Biochemist: The site on the bacterial anti-ECF sigma factor ChrR mixes nonpolar strand residues with amides, lysines and an acidic loop. How can an antibody cover the greasy parts without stranding the polar groups?

Target sequence: MTEIVWKRLEDVTPQYVTEGISVCLLWQGKSNSQAMVVEIAPGAKWNGIDSHDDNSEEIFVISGIFNDGLRDYPAGTFIHHPIGSSHIPQSMTGCKLFIFYPAKLSK

Starting antibody Fv: VH: QVQLVQSGAEVKKPGASVKVSCKASGYSTWPFYNNWVRQAPGQGLEWMGEIDSLDGETYYDEKFQGRVTMTRDTSISTAYMELSRLRSDDTAVYYCAREEVLAGYRRMYWGQGTTVTVSS VL: DIQMTQSPSFLSASVGDRVTITCRASQSVYHELAWYQQKPEKAPKRLIYKATNLQSGVPSRFSGSGSGTEFTLTISSLQPEDFATYYCQQTYGSSYTFGQGTKLEIK

In silico complex, binder last:
Amino acid sequence: MTEIVWKRLEDVTPQYVTEGISVCLLWQGKSNSQAMVVEIAPGAKWNGIDSHDDNSEEIFVISGIFNDGLRDYPAGTFIHHPIGSSHIPQSMTGCKLFIFYPAKLSK
Amino acid sequence: QVQLVQSGAEVKKPGASVKVSCKASGYSTWPFYNNWVRQAPGQGLEWMGEIDSLDGETYYDEKFQGRVTMTRDTSISTAYMELSRLRSDDTAVYYCAREEVLAGYRRMYWGQGTTVTVSS
Amino acid sequence: DIQMTQSPSFLSASVGDRVTITCRASQSVYHELAWYQQKPEKAPKRLIYKATNLQSGVPSRFSGSGSGTEFTLTISSLQPEDFATYYCQQTYGSSYTFGQGTKLEIK
């Protein structure tokens, strides 16, 4: 039996995954399923190509302007990156995102 | 930073069991899996299985299904791999490897390896 | 199980050479492929994850490419410390199988 998990963002210590990109992990599920708030500092971008081979990526732009290497998305935008897609997350202005990775298909 | 230290070398007879431990030290809050990989003398790497540290769910290579048991004790940051009904071709170095995943970024740490020798 | 075949099994090269090692999967593994370096009597070291992502601390002369069934590890300018055995591993299937290895020796 799993129980309801809840967290206030301000109670989560950010963890940097690369220079300029920090993650507040809110929830961890099976098969690398994760829910988080990601902050991208102005001018920062993902190191390498972010590919989605067995998880989709569900993004909501909380603040600022997010760019996935294809277009700019202002705050209030929802983006679904389907399985099999790839992109380079970045932001010239800085942004804050909610991101959910659904359960991994191969597990 | 995480460091993995495995239990010492073992010599076993055919039919016995061996249980190798892998203790993590250092601080990390990233979600992770523990993997077990073995390497027979002069041979390549062979994945045995993994255990999810969160709930203890295990996934084994079919070759070892029924002979391997992977467990963990979160209170002492230690993962275990037990291999039963040993035979001479189970002689190998057994590695634990911890894979951490956060937002698509991955980190990997390896133990030093544990030599298991199975001889009559 | 998904089988991984590396070529060549053995490679002799000089310092400064550009070296490529290929890995073929028996079925598509999308981008779920890693490359490892192993020196004698040492644990393996992951160089590349998800086909193209360089692990932190790995020199930039290493790069990975490919998707689906065919993948390549490239060393752009071979250094003395690069003489080792290299393995690919797929992490898409239910069993995370390795290739048989490629031993890289100094000419």

Structural biologist: That depends on which side chain meets each patch. The structures and binding effects here are all computed, and only experiments could confirm them. Antibody residues are marked HC or LC, for heavy or light chain, and numbered sequentially along each; unmarked residues are the target's. Each design modifies the parent sequence, meaning the best so far.

Biochemist: What comes of isoleucine in place of HC Leu54, with leucine in place of LC Tyr96?

Structural biologist: Predicted binding is essentially unchanged, so the parent sequence stays. In CDR-H2, isoleucine rests against Gln28 as leucine does, while the CDR-L3 swap removes a glancing contact with Lys107. Salt bridges to Lys30 disappear, perhaps offset by new LC contacts with Ile49 and Ser51.

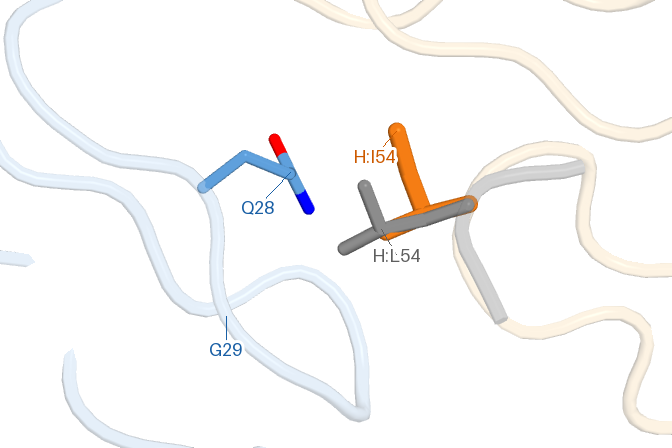
Isoleucine in place of HC Leu54 near Gln28 and Gly29, with the old side chain gray, the new one orange and target residues blue. Here and below, any dashes link polar atoms that lie close in one sampled model; the discussion ignores those that don't recur across predictions.

Biochemist: And aspartate in place of both HC Thr29 and HC Tyr105?

Structural biologist: Predicted affinity falls sharply. In the parent sequence, the CDR-H1 threonine hydrogen-bonds to Gln15, while the CDR-H3 tyrosine lies against Val17, Thr18 and Trp46 and bonds to the Asn47 backbone. Charge may suit that largely nonpolar patch poorly, but the new complex cannot be modelled reliably, and either swap could be responsible.

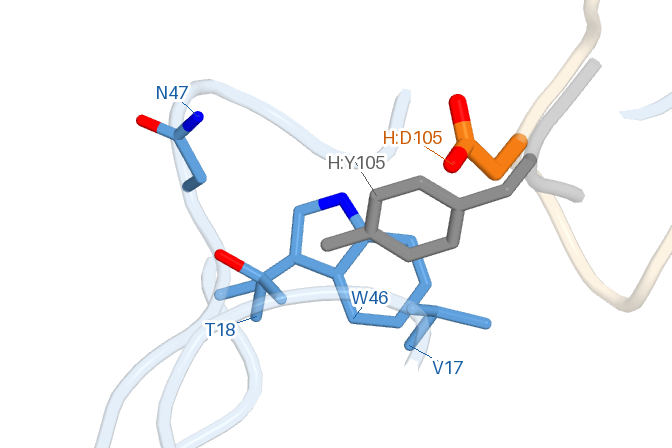
Aspartate in place of HC Tyr105, near target Val17, Thr18, Trp46 and Asn47.

Biochemist: What about leucine in place of HC Trp30?

Structural biologist: That is predicted to be strongly deleterious. This CDR-H1 tryptophan covers Val17 and hydrogen-bonds to Gln15. Leucine is smaller and lacks the indole NH, so it plausibly cannot do both jobs, though its own placement is uncertain.

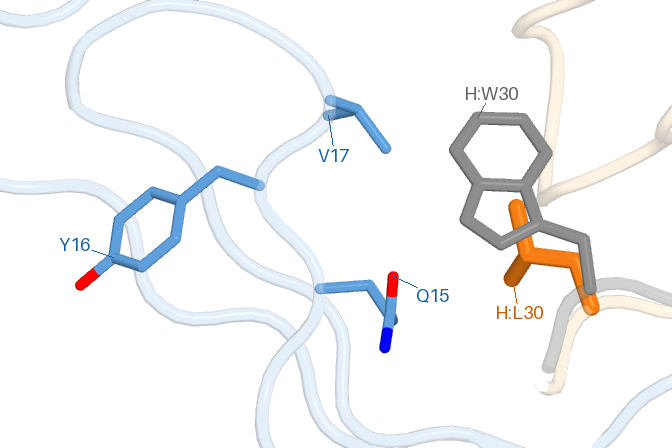
Leucine in place of HC Trp30, beside target Gln15, Tyr16 and Val17.

Biochemist: How does leucine in place of HC Ala103 fare?

Structural biologist: It is predicted to be neutral and is not kept. The CDR-H3 alanine touches Met36, whereas leucine also reaches Val17, Val23, Val38, Trp46 and Tyr101. That hydrophobic pocket has room, but losing the backbone hydrogen bond to Gln34 and the salt bridge from HC Glu57 to Lys30 may cancel the gain.

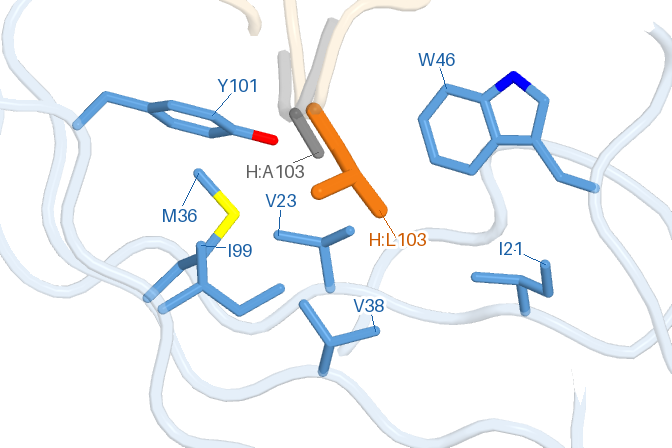
Leucine in place of HC Ala103, among target Val23, Met36, Val38, Trp46 and Tyr101.

Biochemist: Suppose there is leucine in place of both HC Trp30 and HC Tyr105?

Structural biologist: Predicted binding is greatly reduced, and no dependable bound arrangement emerges. Both rings that flank Val17 are gone, along with the groups that bond to Gln15 and Asn47. The HC Trp30 swap is so damaging alone that this says little about HC position 105.

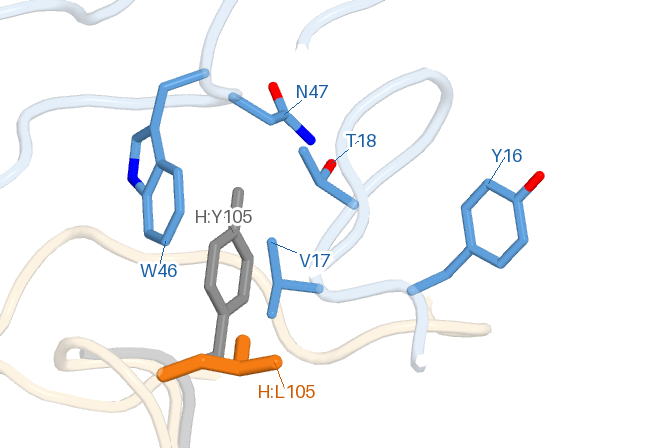
Leucine in place of HC Tyr105, near target Val17, Thr18, Trp46 and Asn47.

Biochemist: In CDR-L1, what of arginine in place of LC Tyr30 and glutamine in place of LC Glu32?

Structural biologist: Predicted affinity holds about level, and neither is retained. Glutamine removes a negative charge beside Asp53 and Asp54 and hydrogen-bonds to the latter. Arginine, like the tyrosine, only grazes Asp53. The chemistry looks favorable, so the contacts do not explain the lack of gain.

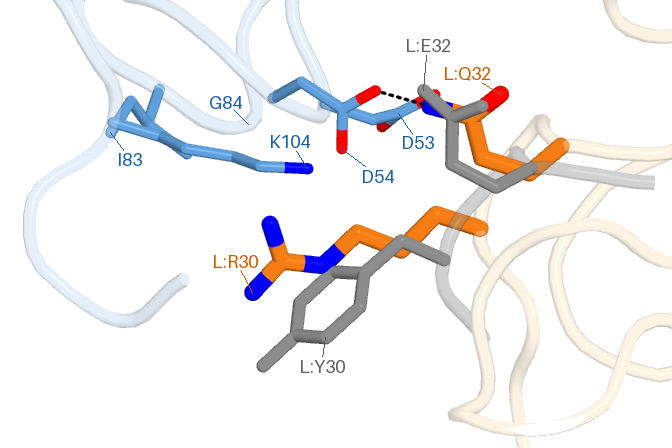
Arginine in place of LC Tyr30 and glutamine in place of LC Glu32, near target Asp53, Asp54 and Ile83.

Biochemist: And arginine in place of LC Tyr30 by itself?

Structural biologist: Predicted binding is about unchanged, leaving the parent sequence as it is. Arginine brushes Ile83 as well as Asp53 but forms no salt bridge. Merely putting a positive charge near the acidic loop seems insufficient.

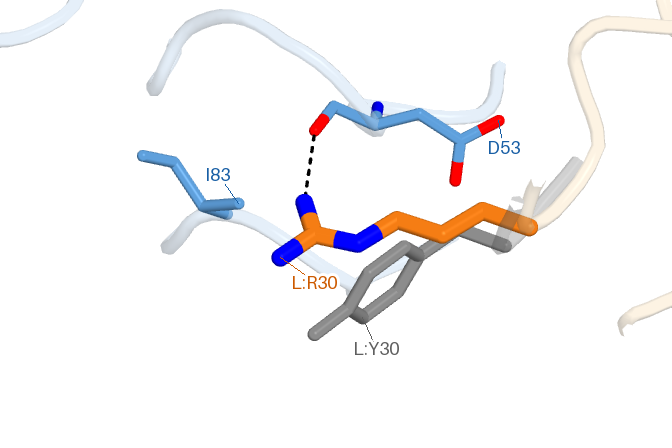
Arginine in place of LC Tyr30, beside target Asp53 and Ile83.

Biochemist: What does tyrosine in place of HC Leu54 do?

Structural biologist: Predicted affinity rises, and this becomes the parent sequence. Leucine meets only Gln28, while tyrosine stretches along Gln28, Gly29 and Lys30. A broad ring probably covers this stretch of strand better than leucine or isoleucine can. Elsewhere, HC Ala103 gains contact with Tyr101 and LC Asn53 bonds to the Ile49 backbone, although HC Glu57 loses its salt bridge to Lys30.

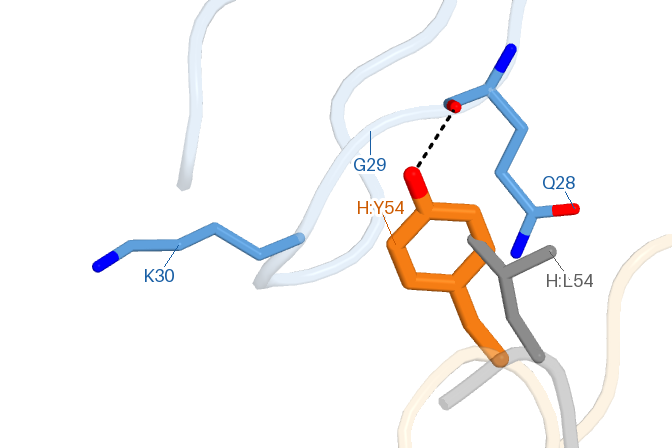
Tyrosine in place of HC Leu54, alongside target Gln28, Gly29 and Lys30.

Biochemist: How about tyrosine in place of HC Thr29, plus methionine in place of HC Ala103?

Structural biologist: The pair is predicted to be neutral and is set aside. Methionine extends through the pocket to Ile21, Val23, Val38 and Trp46, keeping the backbone bond to Gln34. Tyrosine leans on Gln15, but the hydrogen bonds to that residue from HC Thr29 and HC Trp30 vanish. Gains and losses may balance.

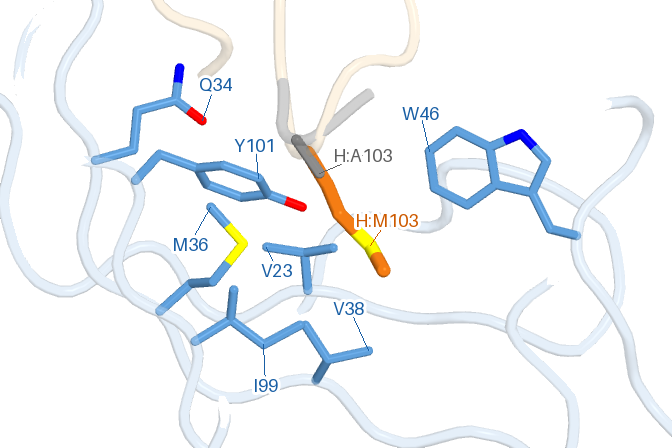
Methionine in place of HC Ala103, among target Val23, Gln34, Met36, Val38 and Trp46.

Biochemist: What happens with arginine in place of HC Asp55?

Structural biologist: Predicted affinity falls, so the aspartate stays. It sits in CDR-H2, loosely touching Lys30, and arginine puts a positive charge beside that lysine. Repulsion is a likely cause, though HC Tyr105 also loses its bond to Asn47. A new salt bridge from HC Arg106 to Asp54 apparently cannot compensate.

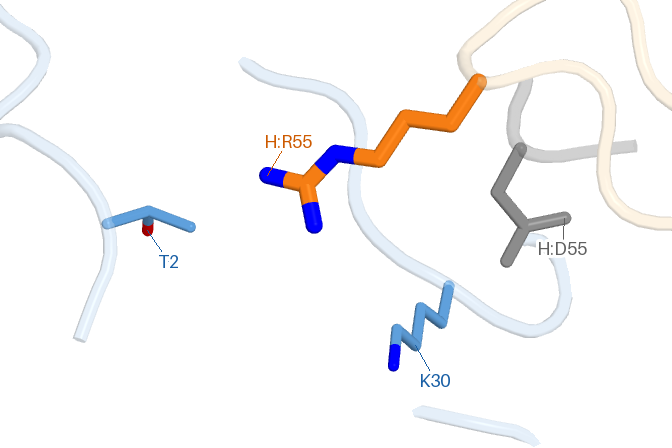
Arginine in place of HC Asp55, near target Thr2 and Lys30.

Biochemist: And arginine in place of HC Ala103?

Structural biologist: Predicted binding is severely reduced, with no trustworthy geometry for the complex. Alanine faces Met36 and Tyr101 in a pocket that accepts leucine and methionine. The likely problem is burying a long, charged side chain among nonpolar neighbors.

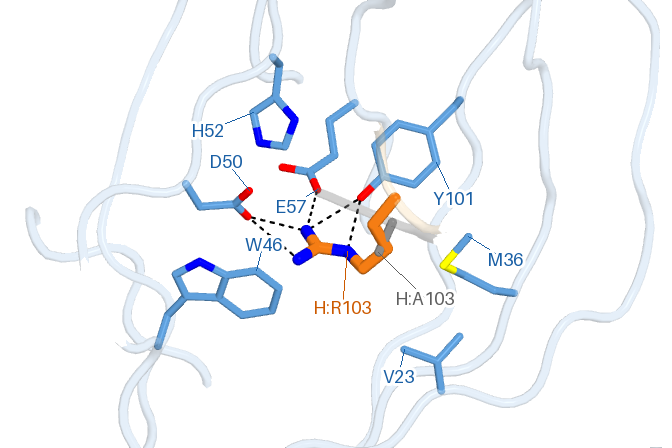
Arginine in place of HC Ala103, with target Val23, Met36, Trp46, Asp50 and Tyr101.

Biochemist: In CDR-L3, what about tryptophan in place of LC Tyr92?

Structural biologist: This swap is predicted to be beneficial and joins the parent sequence. Tyrosine just skims Lys107; tryptophan lies against Asp53 and Asp54 and adds a backbone hydrogen bond with Lys107. LC Glu32 also no longer sits close to Asp54. The larger ring seems to cover the acidic loop while easing that repulsion.

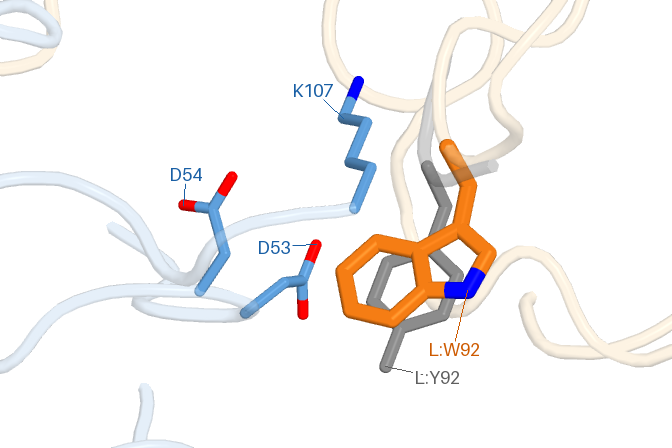
Tryptophan in place of LC Tyr92, beside target Asp53, Asp54 and Lys107.

Biochemist: What follows from leucine in place of HC Ala103 together with asparagine in place of HC Gly104?

Structural biologist: Predicted binding is improved, and both swaps carry forward. Leucine keeps alanine's contacts, including the Gln34 bond, and adds Val23, Val38, Trp46 and Ile99. Where glycine hardly meets the target, asparagine nestles against Trp46 and Tyr101 and hydrogen-bonds to Asp50 and the Ser51 backbone. Leucine alone is neutral in the starting sequence, which points to asparagine or the combination, but their shares cannot be separated.

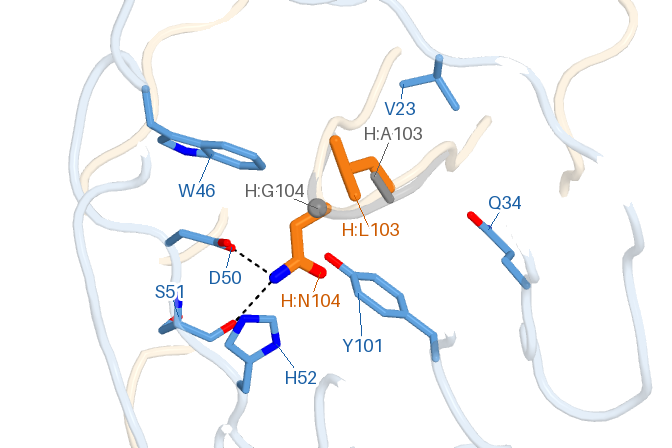
Leucine in place of HC Ala103 and asparagine in place of HC Gly104, among target Val23, Trp46, Asp50, Ser51 and Tyr101.

Biochemist: And aspartate in place of both HC Asn104 and HC Tyr105?

Structural biologist: Predicted affinity falls steeply, so neither is adopted. HC Asp104 trades the amide's bonds to Asp50 and Ser51 for one to Tyr101, and brings negative charge near Asp50 and Glu57. HC Asp105 keeps contact with Val17 but loses Thr18 and Trp46. Repulsion and the cost of stripping water from carboxylates could both contribute.

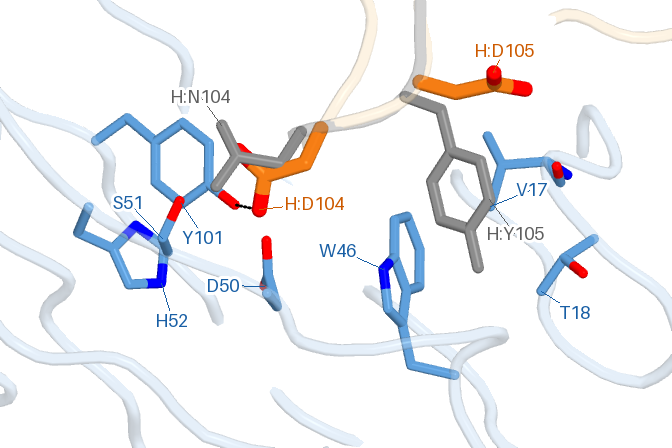
Aspartate in place of HC Asn104 and HC Tyr105, near target Val17, Trp46, Asp50 and Tyr101.

Biochemist: What about tyrosine in place of HC Thr29, with alanine in place of HC Tyr105?

Structural biologist: Predicted affinity rises, making this the parent sequence. The new tyrosine exchanges a hydrogen bond to Gln15 for packing, and HC Trp30 now presses on Gln15 too. Alanine retains Val17 but gives up Thr18 and Trp46, so the ring is dispensable in this setting. Better coverage of Gln15 may help, but neither swap is seen alone, and the contacts do not fully explain the gain.

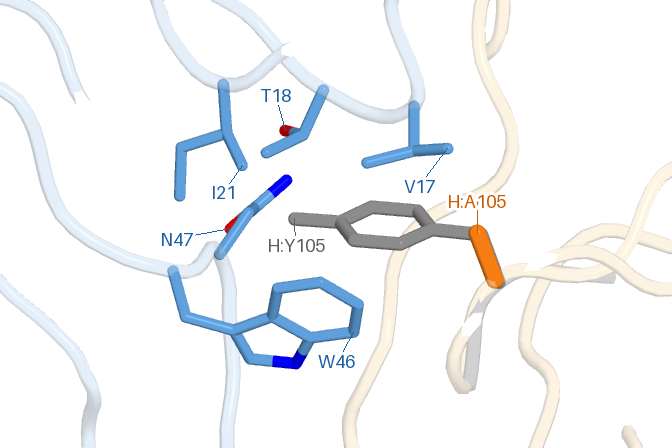
Alanine in place of HC Tyr105, near target Val17, Thr18 and Trp46.

Biochemist: How does asparagine in place of LC Trp92 fare?

Structural biologist: It is predicted to be highly deleterious, and tryptophan stays. Asparagine makes no lasting contact where the indole spans Asp53, Asp54 and Lys107. LC Glu32 again sits near Asp54, and LC His31 loses its backbone bond with Asp53. Across tyrosine, tryptophan and asparagine, the size of the covering surface appears to matter.

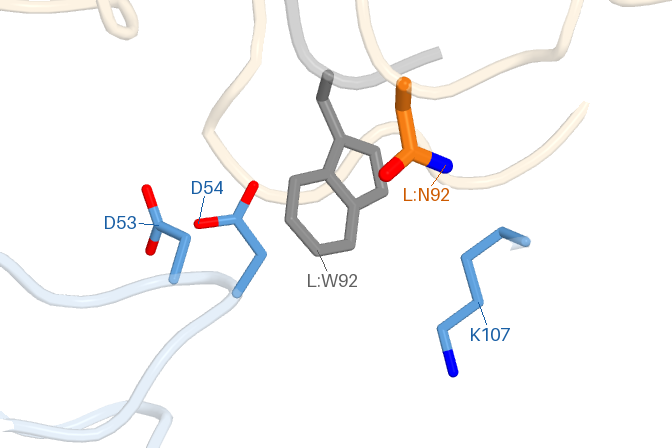
Asparagine in place of LC Trp92, beside target Asp53, Asp54 and Lys107.

Biochemist: Which design is best overall?

Structural biologist: The one carrying HC Tyr29, HC Tyr54, HC Leu103, HC Asn104, HC Ala105 and LC Trp92. Its predicted binding is greatly improved over the start, and its interface is modelled with confidence.

Its sequence is: VH: QVQLVQSGAEVKKPGASVKVSCKASGYSYWPFYNNWVRQAPGQGLEWMGEIDSYDGETYYDEKFQGRVTMTRDTSISTAYMELSRLRSDDTAVYYCAREEVLLNARRMYWGQGTTVTVSS VL: DIQMTQSPSFLSASVGDRVTITCRASQSVYHELAWYQQKPEKAPKRLIYKATNLQSGVPSRFSGSGSGTEFTLTISSLQPEDFATYYCQQTWGSSYTFGQGTKLEIK

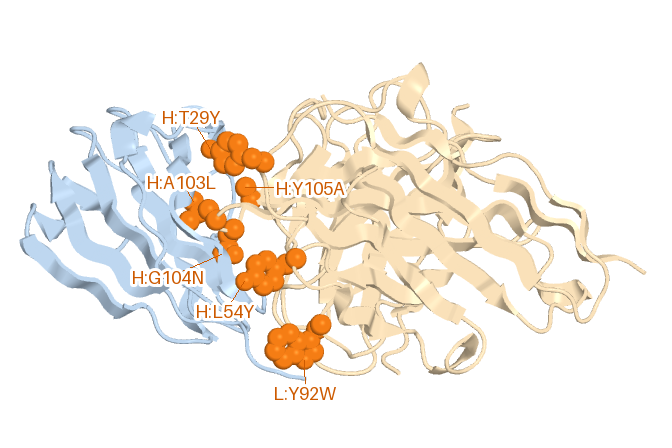
The whole complex, with the target pale blue, the antibody pale orange and side chains that differ from the start as orange spheres.

Biochemist: So what does this target want from a binder?

Structural biologist: The predictions favor a CDR-H3 that is nonpolar in the pocket and polar but uncharged beside it. HC Leu102 and HC Leu103 cover the hydrophobic strands, backbone bonds hold Gln34, and HC Asn104 pairs with Asp50 and Ser51. HC position 105 can be as small as alanine, at least alongside HC Tyr29.

Around that center they favor broad aromatic rings: HC Trp30 over Gln15 and Val17, HC Tyr54 along Gln28 to Lys30, and LC Trp92 on the acidic loop. An acid at HC position 55 complements Lys30.

They disfavor shrinking either tryptophan, and placing arginine in the pocket or beside Lys30. Aspartate at HC positions 104 and 105 also looks best avoided, though that evidence comes only from paired swaps.